# Mutating an antibody Fv against PriB

The target is replication restart protein PriB: MNTLELSARVLECGAMRHTPAGLPALELLLVHESEVVEAGHPRRVELTISAVALGDLALLLADTPLGTEMQVQGFLAPARKDSVKVKLHLQQARRIAGSMGRDPLVG

The starting Fv, with heavy (H:) and light (L:) chains each numbered sequentially, is: VH: EVQLQQSGAELVRPGALVKLSCKASGFTSTEYSIHWVKQRPEQGLELIGWILPSYGSTIYDPKFQDKASITADTSSNTAYLQLSSLTSEDTAVYYCARVNDEGYQYWGQGTTLTVSS VL: DIKMTQSPSSMSASLGESVTITCKASRDIDDYLSWYQQKPWKSPKTLIYYADELADGVPSRFSGSGSGQDYSLTISSLESDDTATYYCLQLYDSIQTFGSGTKLELK

Predicted complex (target, then binder):
Amino acid sequence: MNTLELSARVLECGAMRHTPAGLPALELLLVHESEVVEAGHPRRVELTISAVALGDLALLLADTPLGTEMQVQGFLAPARKDSVKVKLHLQQARRIAGSMGRDPLVG
Amino acid sequence: EVQLQQSGAELVRPGALVKLSCKASGFTSTEYSIHWVKQRPEQGLELIGWILPSYGSTIYDPKFQDKASITADTSSNTAYLQLSSLTSEDTAVYYCARVNDEGYQYWGQGTTLTVSS
Amino acid sequence: DIKMTQSPSSMSASLGESVTITCKASRDIDDYLSWYQQKPWKSPKTLIYYADELADGVPSRFSGSGSGQDYSLTISSLESDDTATYYCLQLYDSIQTFGSGTKLELK
Repeated sequence: MNTLELSARVLECGAMRHTPAGLPALELLLVHESEVVEAGHPRRVELTISAVALGDLALLLADTPLGTEMQVQGFLAPARKDSVKVKLHLQQARRIAGSMGRDPLVG
Repeated sequence: EVQLQQSGAELVRPGALVKLSCKASGFTSTEYSIHWVKQRPEQGLELIGWILPSYGSTIYDPKFQDKASITADTSSNTAYLQLSSLTSEDTAVYYCARVNDEGYQYWGQGTTLTVSS
Repeated sequence: DIKMTQSPSSMSASLGESVTITCKASRDIDDYLSWYQQKPWKSPKTLIYYADELADGVPSRFSGSGSGQDYSLTISSLESDDTATYYCLQLYDSIQTFGSGTKLELK
């Protein structure tokens, strides 16, 4: 199983491009912040992750305002062959209510 | 067997309009785009544009935006390239190709267009 | 628009030698680079996709390498059938661009 769910803010939203096959492709940079319990202790988590949406999802996410908070679901794949860096391939995304207007670069 | 069959050679006068065709057989996938590529005599390959029939998307190289029109008929698995206001600069071989995420997978045999006064 | 600078424009080599053809993109194209072979009066034939993946039915003496902006096609153990013009193509952008071609002749 390769499934990831994440709450995130949009840090960057790229221009629409197309895959070689001709599908719409949209690259995003997402930032996540949370607090989790690890080995019995609270830990703050902050991460930045590259994401990509293809096809209809790319069209739906086009021009998403910076700072928009979303719940996303997808899978991880290498950013490129043999890379340890990963990219989140989005399969679902929905806006979290009341999240409009936060600028991710201010944090 | 997957094949792209292009229409036959054309000899036309300057100012005319021509419509070239590219018929796909041997597959039913709509995940391929159809690209049109121009090659002038003894010169390199040049993208004209492409269409993804499943999305209806069409993209043109700016150099061809006022010259070319690309369409597709999904019921017959045929793509078309229409060229207008022909000049001697349009004399070339025109290839169609089916392209997936691995790139150009299948090429047509090419159609020779000659524009002569 | 992404420019592809291919070199050399032509070359001669002997049977059994190795040759290398290069392509430089005007920006990082994330390994979206393919190599094609074209013989006179024939349609192009795909050799390499994703910078280094060999297309079906292509002999292993053809190999691709590179990343980012700089890519190479190497043909080892040259055979007379390798006389052709070779093109690179970037498929990163919505408008793909070919290199200018390299004409390879065997002595």

All structures and binding effects here are predicted by computation, and none is measured in an experiment.

## The heavy chain and the target's H18–G22 stretch

We begin with H:V99->I and H:D101->M, both in CDR-H3. The valine grazes P20 and A21 (residues without a prefix are the target's), while the aspartate hydrogen-bonds to T19 and the backbone of A21. This mutant comes out behind in the prediction, so the starting design stays the running best. Isoleucine now rests on P20 and methionine on L23, but these greasy contacts may not repay the lost hydrogen bonds.

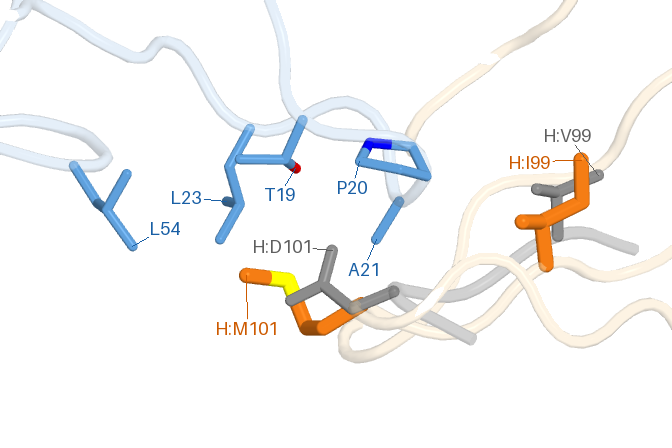
H:D101->M and H:V99->I near T19, P20, A21 and L23, with old side chains gray, new ones orange and target residues blue. The close-ups each come from a single predicted structure, whose polar contacts are dashed; the text counts only contacts that most of the models share.

Next come H:S33->V and H:W50->H. The serine hydrogen-bonds to the backbone of A21, and the tryptophan lies against H18 and G22. The pair is predicted to be strongly deleterious. The mutant cannot be placed reliably on the target, so we have no new contacts to read. Losing either the small hydroxyl or the broad ring could be responsible.

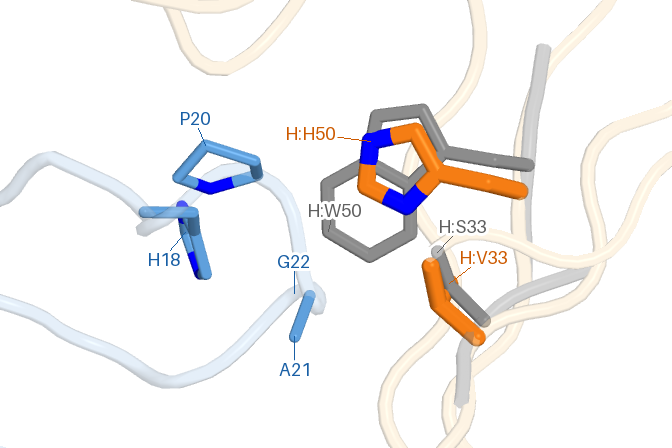
H:S33->V and H:W50->H beside H18, P20, A21 and G22.

Now take H:Y32->P and L:Y92->W. The heavy-chain tyrosine only brushes A21; the light-chain one leans on R17. The prediction is about level with the running best, which stays. Tryptophan keeps the R17 contact and adds a backbone hydrogen bond, proline remains peripheral, and H:S33 loses a bond to A21. Gain and loss may cancel.

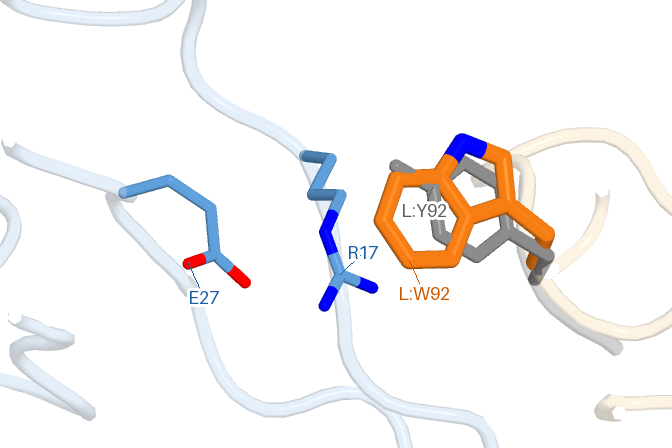
L:Y92->W with R17 and E27.

H:W50->Q and H:D101->L replace the ring over H18 and G22 and the aspartate bonded to T19 and A21. This mutant ranks far lower, and its binding arrangement is uncertain. Both mutants lacking H:W50 have fared badly, which suggests that a broad aromatic face suits this spot, though each carries a second mutation.

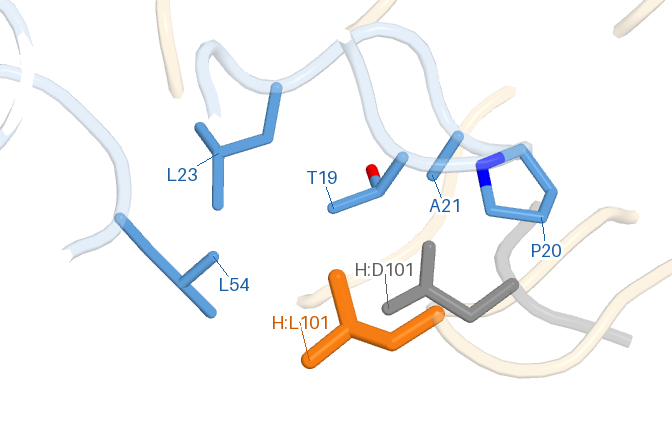
H:D101->L near T19, P20, A21 and L23.

## The flanks at R80 and D56

H:E31->N and L:D31->Y each remove an acid, one just reaching A21 and the other just reaching R80. The mutant comes out ahead in the prediction and becomes the running best. Asparagine stays marginal, while tyrosine settles against R80. An aromatic ring can cover an arginine's long, flat side chain, so that is the likelier source of the gain, although the mutations are not tested separately.

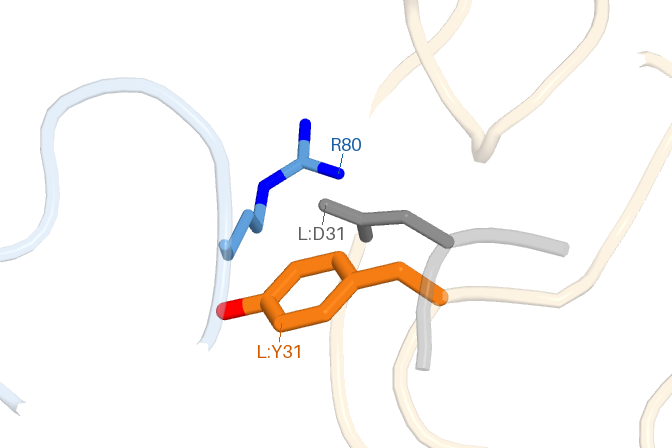
L:D31->Y next to R80.

On that background we try H:Y55->R and L:Q96->R. The tyrosine touches L23, P24, G55 and L59 and hydrogen-bonds to D56; the glutamine has no lasting contact. The pair is predicted to be beneficial, and both are carried forward.

H:R55 forms a salt bridge with D56, and L:R96 hydrogen-bonds to the backbone of H18, T19 and P20. Arginine offers hydrogen-bond donors at the end of a long arm, a good match for exposed carbonyls. H:S33 and H:V99 also engage P20, though a backbone bond from L:Y92 to R17 disappears. Either arginine, or both, could explain the gain.

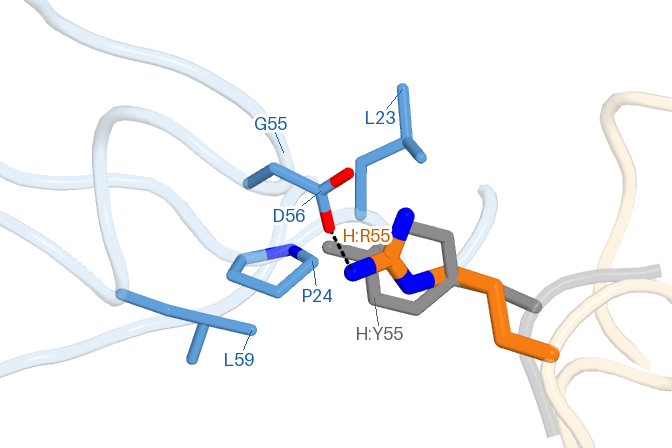
H:Y55->R among L23, P24, G55, D56 and L59.

What about L:Y31->Q with L:R96->T? These replace the ring on R80 and the arginine holding the H18–P20 backbone. The mutant falls far behind in the prediction. Glutamine still lies against R80 and even hydrogen-bonds to it, but threonine makes no stable contact, probably because it is too short. The contact of L:Y50 with R80 and the salt bridge from L:D52 to K81 also go.

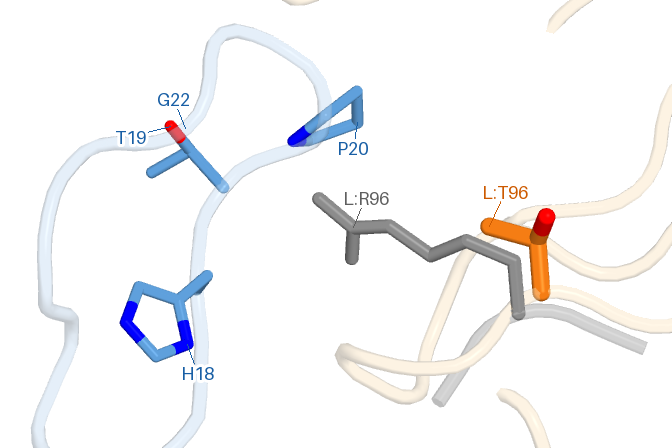
L:R96->T facing H18, T19, P20 and G22.

## The heavy-chain loops around A21

H:Y32->F and H:S57->I alter a tyrosine that skims A21 and a serine with no consistent partner. The result is predicted to be neutral, and neither is kept. Phenylalanine stays marginal, isoleucine reaches P24, and H:R55 picks up L23. Extra nonpolar contact at this edge seems to buy little.

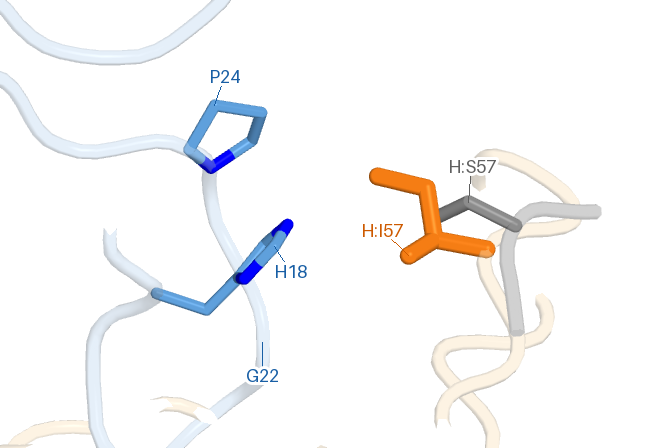
H:S57->I with H18, G22 and P24.

H:Y32->F appears again, now with H:D101->E, which lengthens the acid that bonds to T19 and A21 and rests against A21. This mutant ranks about the same as the running best, which we retain. Both new residues make only glancing contact, and the aspartate's hydrogen bonds are gone. Those bonds therefore look dispensable here, and they may not be the explanation for the earlier setbacks. Keeping the charge could matter more.

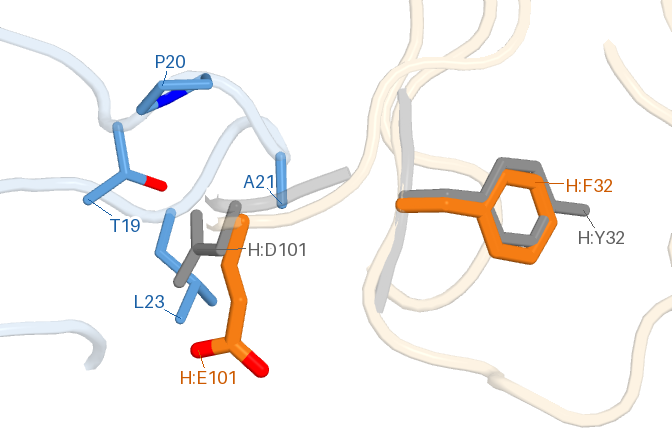
H:D101->E and H:Y32->F near T19, P20, A21 and L23.

Now the same H:D101->E, at the aspartate bonded to T19 and A21, is paired with L:Y92->I, at the ring on R17. The combination is predicted to be deleterious. Glutamate again only grazes P20 and A21. Isoleucine still touches R17, but L:S94 loses its bond to the H18 backbone and L:D52 its bridge to K81. Since glutamate was tolerated before, suspicion falls on L:I92; an aromatic residue probably suits R17 better.

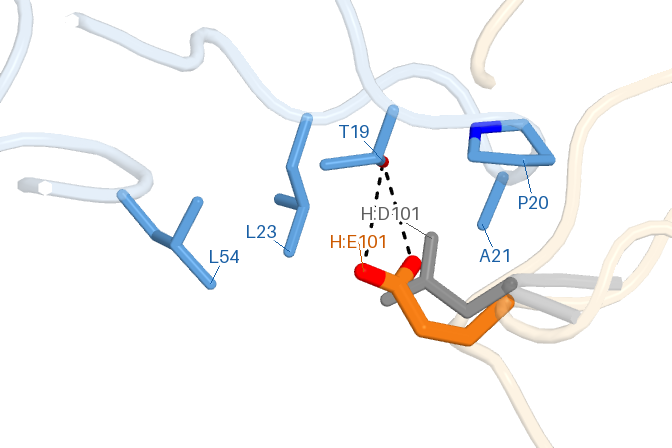
H:D101->E beside T19, P20, A21 and L23.

H:S33->Q and H:D101->I change two neighbors of A21: the serine bonded to the backbone of P20 and A21, and the aspartate bonded to T19 and A21. The mutant ranks much lower, with no dependable model of the complex. As with valine earlier, a larger residue at H:33 may crowd the target loop, but the loss of the acid could contribute too.

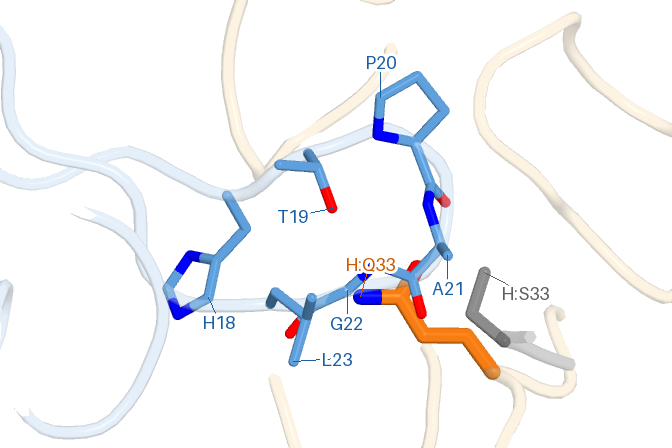
H:S33->Q, with the mutant laid onto the earlier design's pose, beside target residues H18 through L23.

## The light chain at R17, R80 and K81

L:E53->Q neutralizes an acid that pairs with K81, and L:Y92->E puts an acid in place of the ring on R17. The predicted effect is strongly deleterious. Both new side chains hardly reach the target, and L:D52 also loses K81, although L:Y32 now engages R17. Placing a negative charge near an arginine does not guarantee a salt bridge, and here it comes along with the loss of the bridges to K81.

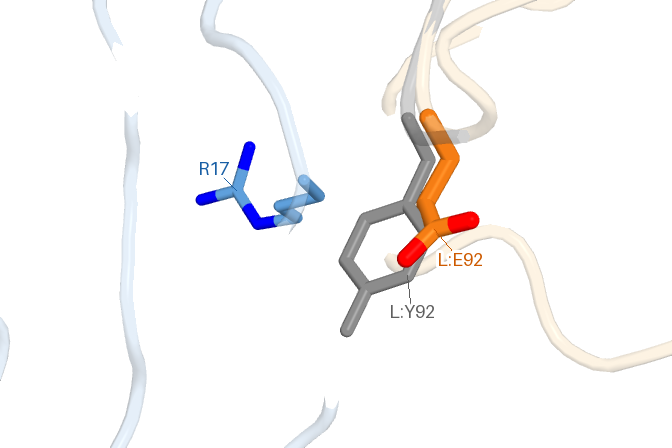
L:Y92->E next to R17.

Consider L:D52->E with L:R96->L. The aspartate bridges R80 and K81, and the arginine bonds to the H18–P20 backbone. This mutant comes out well behind in the prediction. Glutamate keeps only R80, leucine finds no regular partner, and H:S33 and H:D101 no longer lie snugly against A21. Leucine's side chain cannot donate hydrogen bonds, a plausible reason for much of the drop.

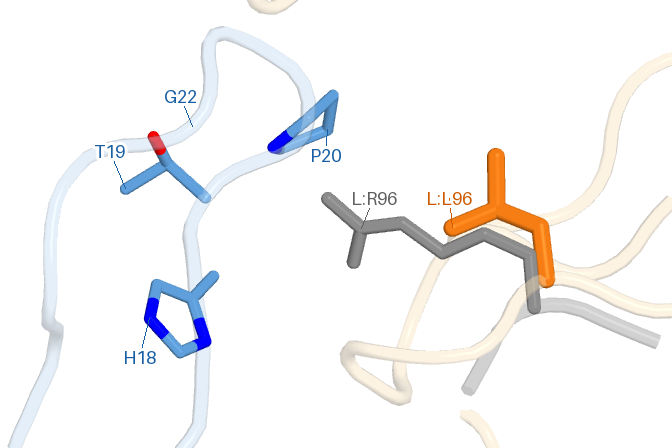
L:R96->L facing H18, T19, P20 and G22.

L:Y31->H and L:D52->Y exchange the ring on R80 and the acid shared by R80 and K81. The mutant ranks lower. Histidine still covers R80 and the new tyrosine lies along K81, but the salt bridges of L:D52 are gone, as is the contact of L:Y50 with R80. This basic patch appears to prefer an acid at L:52 to another ring.

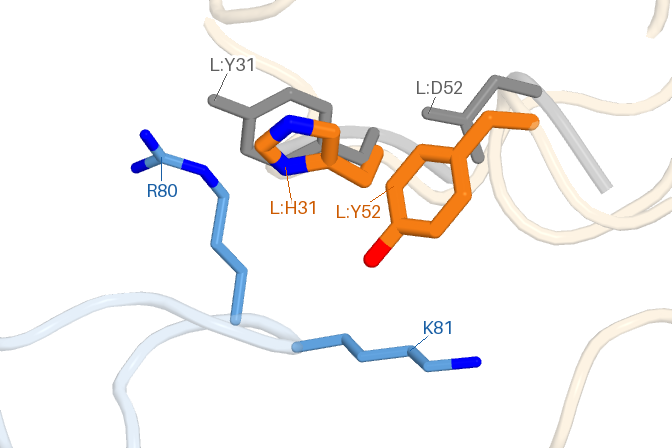
L:D52->Y and L:Y31->H with R80 and K81.

## Both chains around P20

H:L52->N replaces a leucine lying on G22 and L23, and L:Y32->I replaces a tyrosine lying on P20. The mutant ranks higher and takes over as the running best. Asparagine keeps G22 and adds a hydrogen bond to the A21 backbone, while isoleucine preserves the P20 contact. H:N31 now reaches L23, and L:Y92 regains its backbone bond to R17. A small polar group may suit the exposed loop backbone better than leucine, but the credit belongs to the pair.

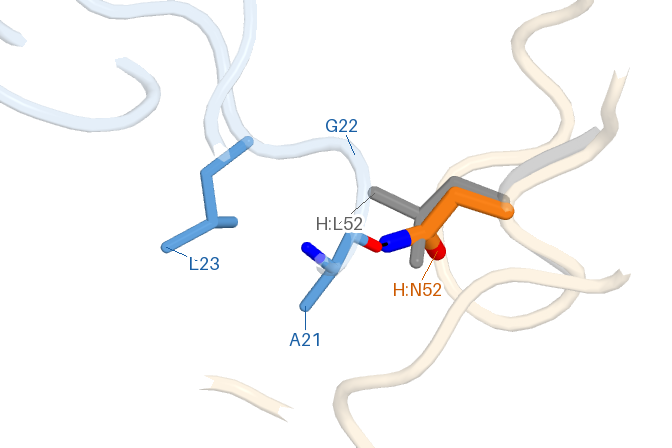
H:L52->N beside A21, G22 and L23.

From there we try H:Y32->K, at the tyrosine brushing A21, with L:R96->Y, at the arginine bonded to H18, T19 and P20. The prediction puts this mutant far behind. Lysine stays peripheral. Tyrosine bonds to the backbone of H18 and T19 but misses P20, and H:S33, H:N52 and L:I32 each lose contact with part of the loop. A rigid ring with a hydroxyl is probably a poor stand-in for arginine, though the lysine may share the blame.

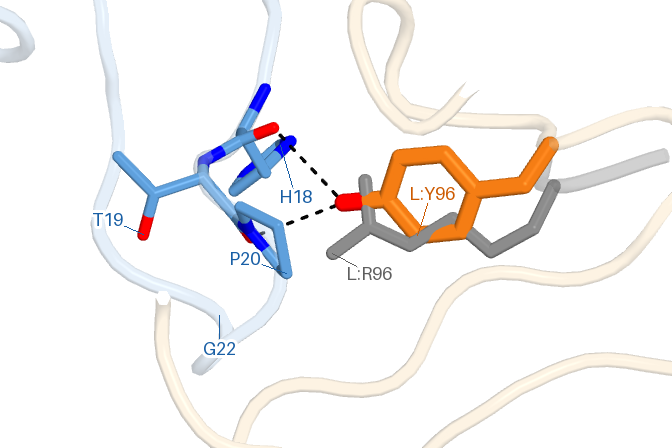
L:R96->Y facing H18, T19, P20 and G22.

H:N100->I and L:L91->Y alter an asparagine at the fringe of P20 and A21 and a leucine resting on P20. Together they are predicted to be highly deleterious. Isoleucine just reaches A21 and tyrosine still meets P20, but L:I32 loses P20, H:N31 loses L23, and L:D52 loses K81. The larger ring may push its neighbors out of place.

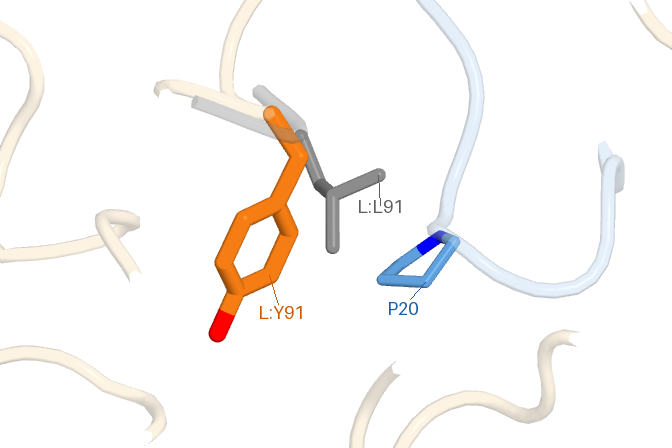
L:L91->Y against P20.

H:D101->V removes an aspartate that now simply lies against A21, and L:E53->D shortens the acid paired with K81. The mutant ranks far lower, and the antibody is modelled in a different pose. There, valine touches E12, C13, G14, E27 and L28, while L:D53 bridges R80 and K85. These contacts describe another arrangement, so they do not explain why the original one is lost.

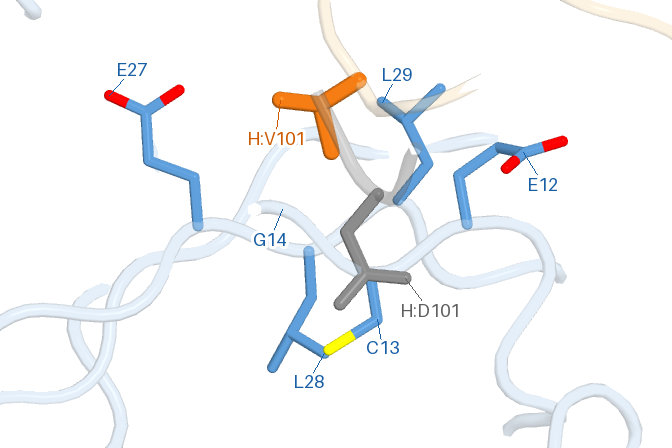
H:D101->V, with the old binder laid onto the new pose, near E12, C13, G14, E27, L28 and L29.

## The whole interface

The overall best design carries H:E31->N, L:D31->Y, H:Y55->R, L:Q96->R, H:L52->N and L:Y32->I. It comes out far ahead of the start in the prediction, with a confidently modelled interface.

Its sequence is: VH: EVQLQQSGAELVRPGALVKLSCKASGFTSTNYSIHWVKQRPEQGLELIGWINPSRGSTIYDPKFQDKASITADTSSNTAYLQLSSLTSEDTAVYYCARVNDEGYQYWGQGTTLTVSS VL: DIKMTQSPSSMSASLGESVTITCKASRDIDYILSWYQQKPWKSPKTLIYYADELADGVPSRFSGSGSGQDYSLTISSLESDDTATYYCLQLYDSIRTFGSGTKLELK

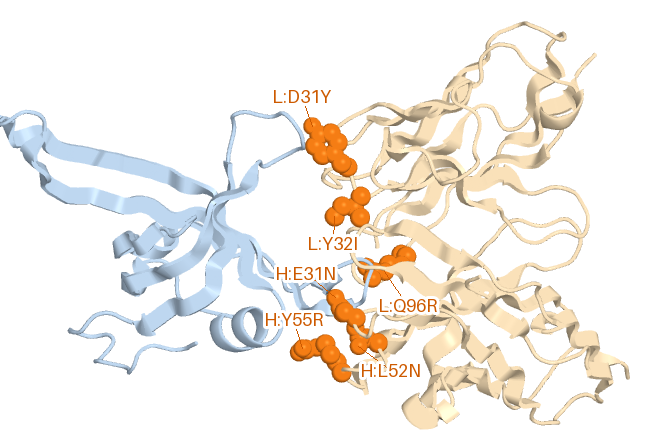
The final complex, with the target pale blue, the binder pale orange and side chains that differ from the start as orange spheres.

So what does PriB want? The predictions favor a binder that grips the backbone from H18 to A21 with well-placed polar groups: a long arginine at L:96, a small serine at H:33, an asparagine at H:52, and L:S94 at H18. Around these, they favor modest aliphatic side chains on P20 (H:V99, L:I32 and L:L91) and the broad ring of H:W50 over H18 and G22, with H:I59 alongside.

On the flanks, the favored design lays aromatic residues against arginines, with L:Y31 and L:Y50 at R80 and tyrosine at L:92 for R17, where tryptophan also seems tolerated. It matches charges as well: L:D52 with R80 and K81, L:E53 with K81, L:D30 with K87 (despite nearby E27), and H:R55 with D56.

Because the mutations come in pairs, each single-position preference is an inference. With that caution, the predictions argue against replacing L:R96 or H:W50, enlarging H:S33 or L:L91, giving up the ring at L:92, and disturbing the acids that face K81. They also favor keeping an acid at H:101, where every mutant with a hydrophobic replacement ranks lower.